# Single edits to a minibinder against a Chlorobiaceae sulfurtransferase

The target was a sulfurtransferase from Chlorobiaceae, or possibly one domain of it.

Target sequence: MFGNLFSGAGALEATAAMIERTWPLPTVTARELSAMLLKKTPVMLFDVRTREEYERSHIAEAELLEPGTGPDEFMRDYGGRVRGVTLVFYCSVGQRSSEMLARIRDRCLASGAVECYNLRGGIFRWYNEGFPVFDTKGETPDIHGYNALWGMMIEKRKKK

Starting binder sequence: DEELRRRFEEAKEGLPHGPEAIRALAVIVIGLQIRKGPPSEEVHELMNELAEALKEIEHGHHHGHVDEEAVERAREIAERIYELLA

All structures, and all judgments of whether an edit strengthened, weakened or preserved binding, came from computation rather than measurement.

## Mutant 1: I30S

In the starting design, the first incumbent, I30 on binder helix 2 lay against target L149, W150 and M153. Changing it to serine gave a predicted loss. The mutant could not be placed on the target with confidence, so its contacts were unknown. A small, polar serine probably could not cover this hydrophobic patch as isoleucine had.

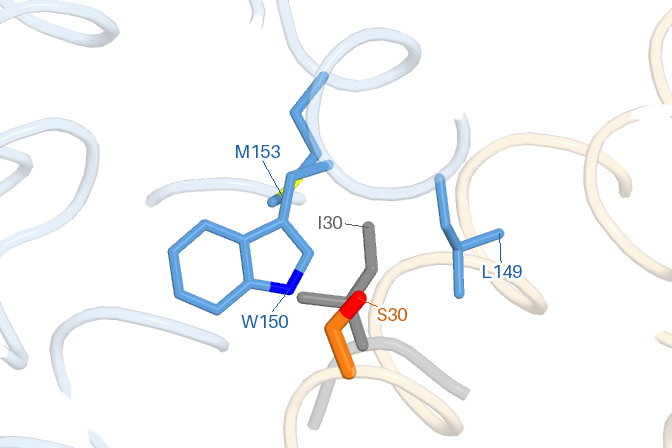
Binder edit I30S beside target L149, W150 and M153, with the old side chain in gray, the new one in orange and the target residues in blue. Throughout, dashed lines are the polar contacts of just the one model drawn; the text goes by what most predictions agree on, which may be fewer bonds.

## Mutant 2: M47Q

M47, on binder helix 3, touched target L149 and was replaced by glutamine. The edit was predicted to be beneficial, and this mutant became the incumbent. Q47 kept the L149 contact and added hydrogen bonds to target N147 and W150, while binder Q33 lost its own hydrogen bond to W150. Glutamine seemed to suit the site because it offered a reach similar to methionine's, with an amide tip for the neighboring polar groups.

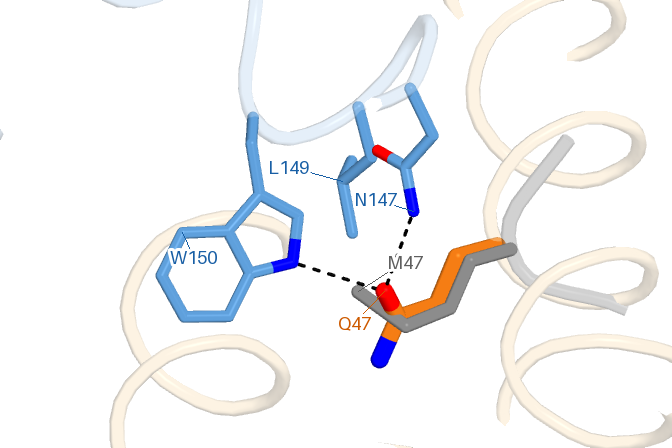
Binder edit M47Q with target N147, L149 and W150.

## Mutant 3: N48K

Lysine was substituted for N48, a binder helix 3 residue that hydrogen-bonded to the backbone of target A148. Predicted binding was reduced, and N48 was retained. K48 rested against target N147 without making that bond. The short asparagine amide was probably better placed to meet the backbone than the amine of a long, flexible lysine.

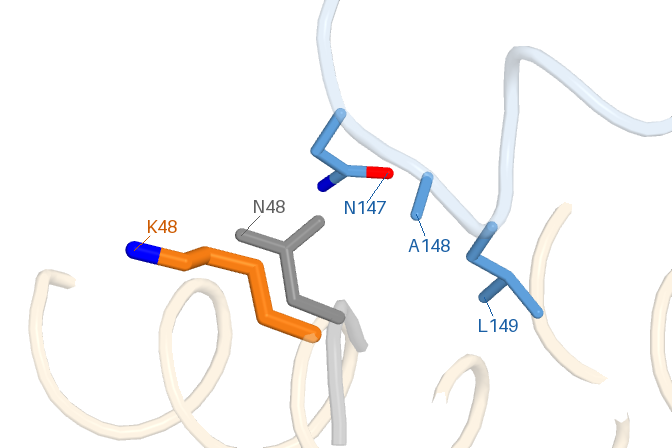
Binder edit N48K with target N147, A148 and L149.

## Mutant 4: R23F

On binder helix 2, R23 contacted target loop residues F6 and S7 and formed a hydrogen bond to the F6 backbone. Phenylalanine in its place produced a predicted gain, making the design with M47Q and R23F the incumbent. The ring touched target L5, F6, S7, G8 and M152. Elsewhere, binder I34 picked up target W23 and binder L54 met target M152. A broad nonpolar face, bridging the target's N-terminal segment and the distant M152, apparently outweighed the lost hydrogen bond.

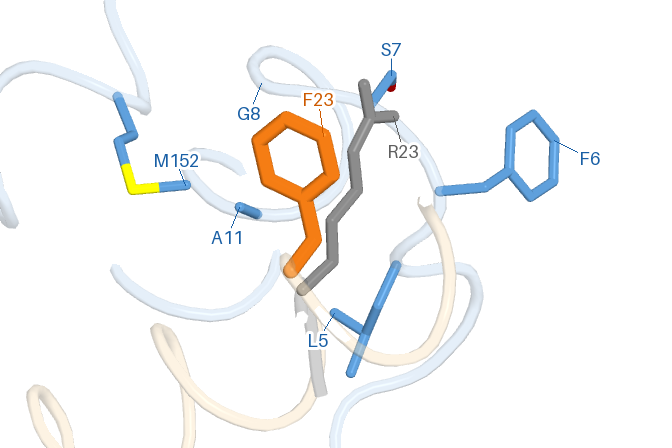
Binder edit R23F with target L5, F6, S7, G8, A11 and M152.

## Mutant 5: F23D

The newly installed binder F23, in contact with target L5 through G8 and M152, was changed to aspartate. This was predicted to be deleterious, so phenylalanine stayed. D23 hydrogen-bonded to the target F6 backbone and touched L5 and F6, but no longer reached S7, G8 or M152. Binder I34 gained target T15, whereas binder E20 and L54 lost target F6 and M152, respectively. As with arginine, a charged side chain bonding to the backbone appeared to be worth less than a hydrophobic ring.

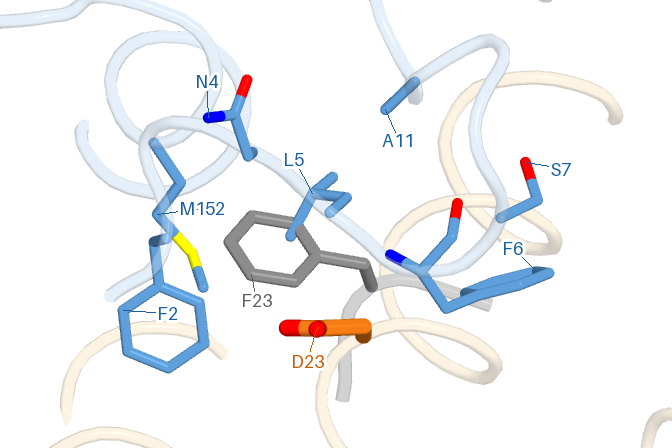
Binder edit F23D with target F2, N4, L5, F6, S7, A11 and M152.

## Mutant 6: H44L

Binder H44, on helix 3, sat against target N147 and was exchanged for leucine. A large predicted loss followed, and the incumbent stood. L44 still touched N147, but the binder loop residue P39 lost contact with target Y146. The polar imidazole may have matched this asparagine-bearing loop better than an aliphatic group did, although the contacts did not fully explain the size of the loss.

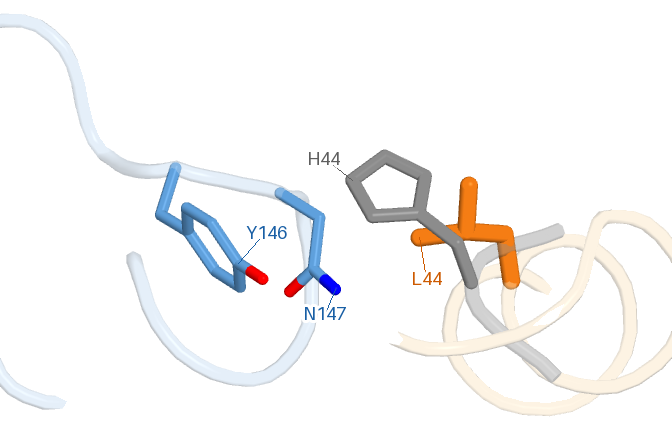
Binder edit H44L with target Y146 and N147.

## Mutant 7: L54A

L54 on binder helix 3, which touched target M152, was shortened to alanine. Predicted binding was essentially unchanged, and the edit was not carried forward. A54 had no persistent contact with the target. Binder H44 gained a hydrogen bond to the target Y146 backbone, while binder F23 lost target L5 and binder P39 lost Y146. Either the leucine contributed little, or the new hydrogen bond offset its removal.

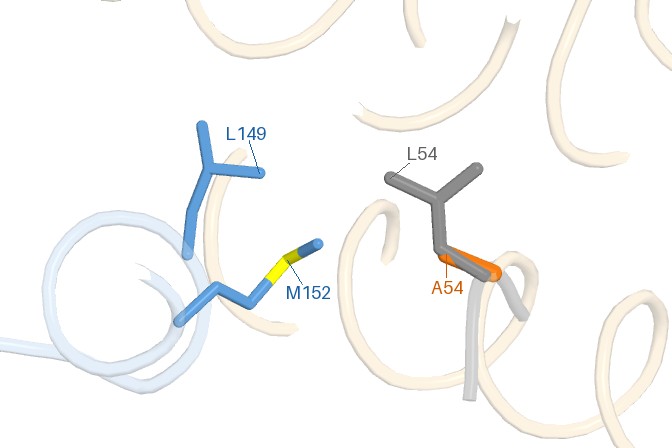
Binder edit L54A with target L149 and M152.

## Mutant 8: A51N

The methyl group of A51, on binder helix 3, faced target A148 and L149. Asparagine here was predicted to be strongly deleterious, and alanine was kept. No reliable binding arrangement emerged for the mutant. The helices probably approached too closely at this point to admit a larger side chain, particularly a polar one between nonpolar neighbors.

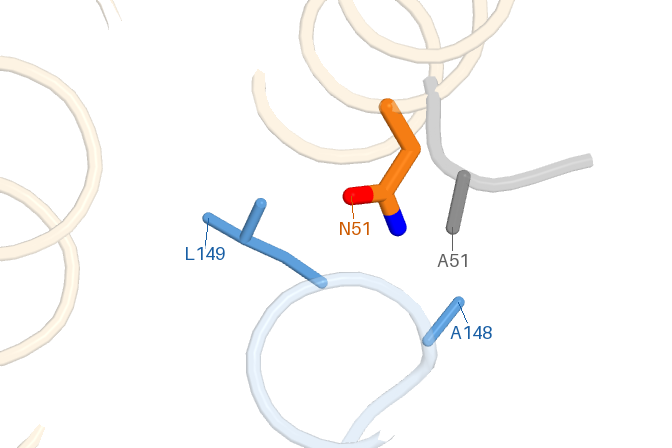
Binder edit A51N with target A148 and L149.

## Mutant 9: L50Y

Tyrosine replaced L50, another binder helix 3 residue adjoining target L149. The result was a predicted loss, which left the incumbent in place. Y50 touched the same leucine and found no additional partner. The contacts offered no clear explanation, though the bulkier, more rigid ring may have fitted less comfortably.

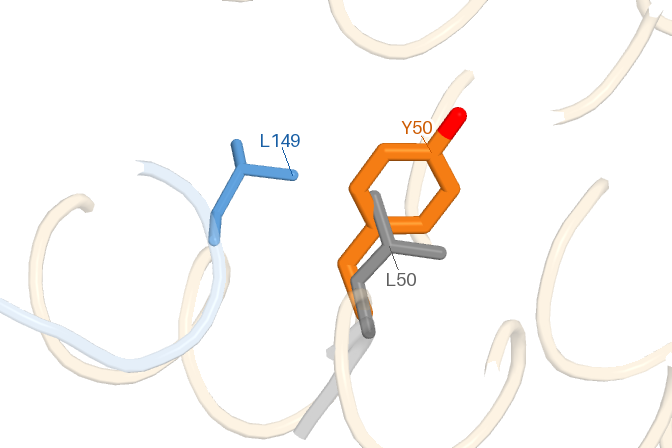
Binder edit L50Y with target L149.

## Mutant 10: V27G

In the incumbent, V27 on binder helix 2 lay against target A11, and this edit converted it to glycine. Predicted binding was reduced, so valine remained. G27 made no lasting target contact. Binder F23 and I34 also lost target L5 and W23, respectively, although binder A26 gained target M152. Removing the side chain likely left a gap against the target helix, and glycine's flexibility may also have weakened the binder helix.

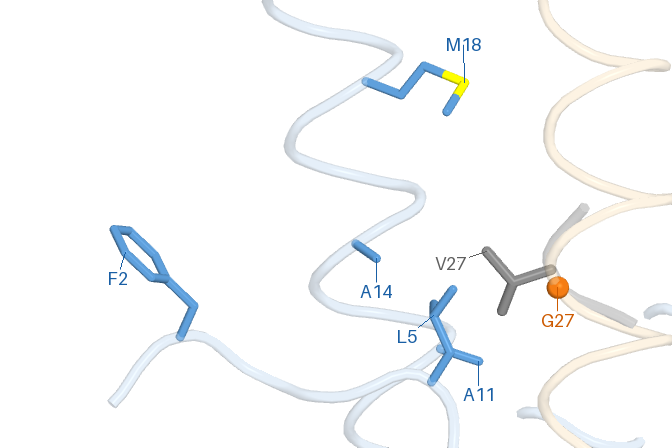
Binder edit V27G with target F2, L5, A11, A14 and M18.

## Mutant 11: R7S

R7, on binder helix 1, had no consistent contact with the target and was changed to serine. The mutant showed a large predicted loss and was set aside. S7 of the binder likewise stayed off the target, but contacts changed elsewhere. Binder E20 lost target F6, and binder F23 lost target S7 and G8, while binder P19, I34 and E58 gained target L5, T15 and N4, respectively. Direct contacts could not account for the result. Arginine may have supported the binder's fold, since serine is less favorable in helices and too short for the same internal interactions.

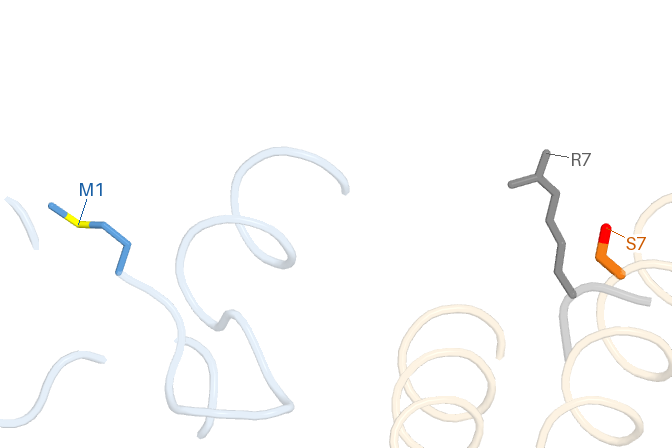
Binder edit R7S with target M1.

## Mutant 12: I30V

Binder I30, which in the incumbent touched target W150 and M153, was trimmed to valine. This edit was predicted to be neutral, and the incumbent kept isoleucine. V30 maintained the W150 contact but fell short of M153. Unlike serine, valine preserved a hydrophobic, β-branched shape, suggesting that this mattered more than reaching the methionine.

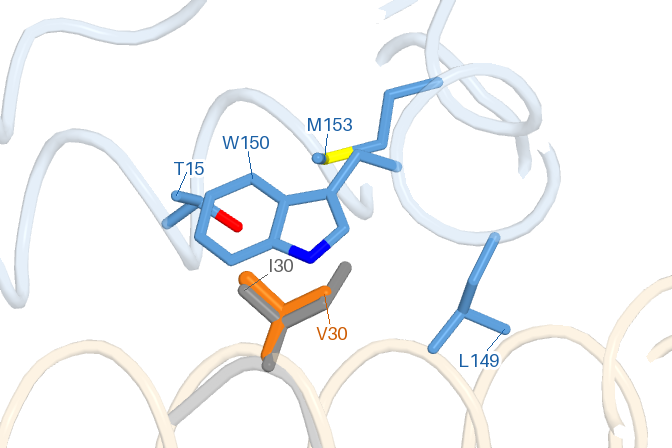
Binder edit I30V with target T15, L149, W150 and M153.

## Mutant 13: I30L

The same binder isoleucine, next to target W150 and M153, was then replaced by its isomer leucine. Predicted binding was sharply reduced, and I30 was again retained. The binder shifted on the target, with L30 touching L149 and W150. Binder H61 gained target L5, but binder E20 lost target F6 and binder F23 lost target S7 and G8. Hydrophobicity alone was evidently insufficient. Leucine branches one carbon farther from the backbone than isoleucine or valine, which may have forced the binder out of position.

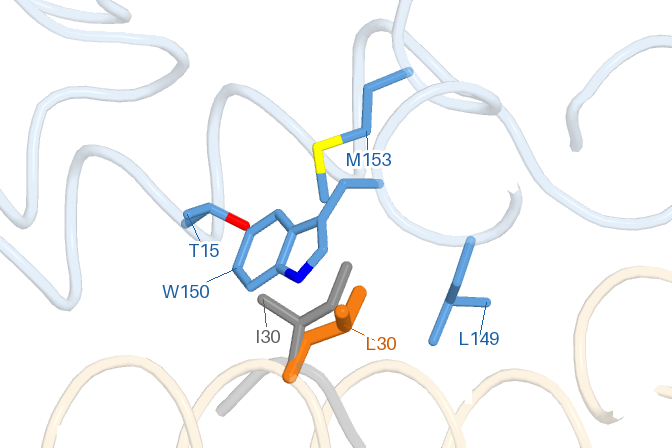
Binder edit I30L with target T15, L149, W150 and M153.

## Mutant 14: F23H

Histidine was substituted for binder F23, whose ring spanned target L5 through G8 and M152. A predicted loss resulted, and the incumbent was unchanged. H23 touched only target S7. Taken with arginine and aspartate, this suggested that the site favored a large nonpolar surface, which the smaller, more polar imidazole could not supply despite being aromatic.

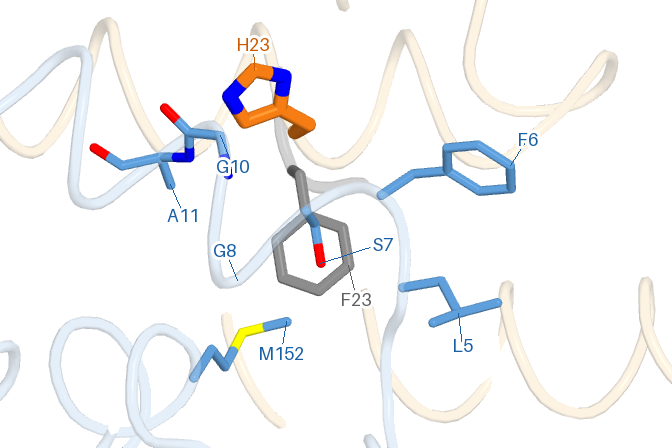
Binder edit F23H with target L5, F6, S7, G8, G10, A11 and M152.

## Mutant 15: A26I

A26 on binder helix 2 only grazed target L149 and was enlarged to isoleucine. Predicted binding was improved, and the mutant became the incumbent. I26 settled against target M152, while binder F23 gave up M152 and gained target A11. Binder V27 also reached target A14, and binder K55 reached M152. Isoleucine probably filled space that alanine had left empty, letting the phenylalanine lie more fully along the target's N-terminal segment.

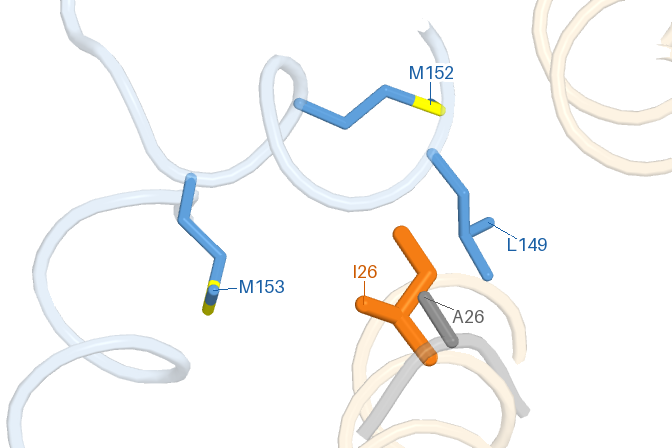
Binder edit A26I with target L149, M152 and M153.

## Final design

The best design overall combined M47Q, R23F and A26I. It showed a large predicted gain over the starting design, and its interface was modelled with confidence.

Final binder sequence: DEELRRRFEEAKEGLPHGPEAIFALIVIVIGLQIRKGPPSEEVHELQNELAEALKEIEHGHHHGHVDEEAVERAREIAERIYELLA

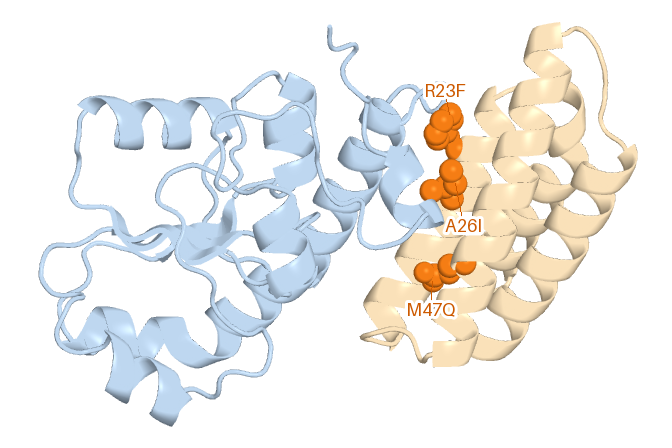
The whole final complex, with the target in pale blue, the binder in pale orange and the side chains that differ from the start as orange spheres.

## What the predictions favored against this target

On binder helix 2, the predictions favored nonpolar side chains of specific shapes. These were phenylalanine at 23 against target L5 through G8 and A11, isoleucine at 26 against target M152, valine at 27 against target A11 and A14, and isoleucine or valine at 30 against target W150.

On binder helix 3, they favored polar residues facing target N147, A148 and W150: histidine at 44, and hydrogen-bonding amides at 47 (glutamine) and 48 (asparagine). Beside target L149, leucine was preferred at binder position 50 and a small alanine at 51, whereas position 54 tolerated shortening.

The changes to avoid, by the same predictions, were charged or polar residues at binder position 23, glycine at 27, serine or leucine at 30, leucine at 44, lysine at 48, tyrosine at 50 and asparagine at 51. Binder R7 was also worth keeping over serine, even though it lay outside the modelled interface.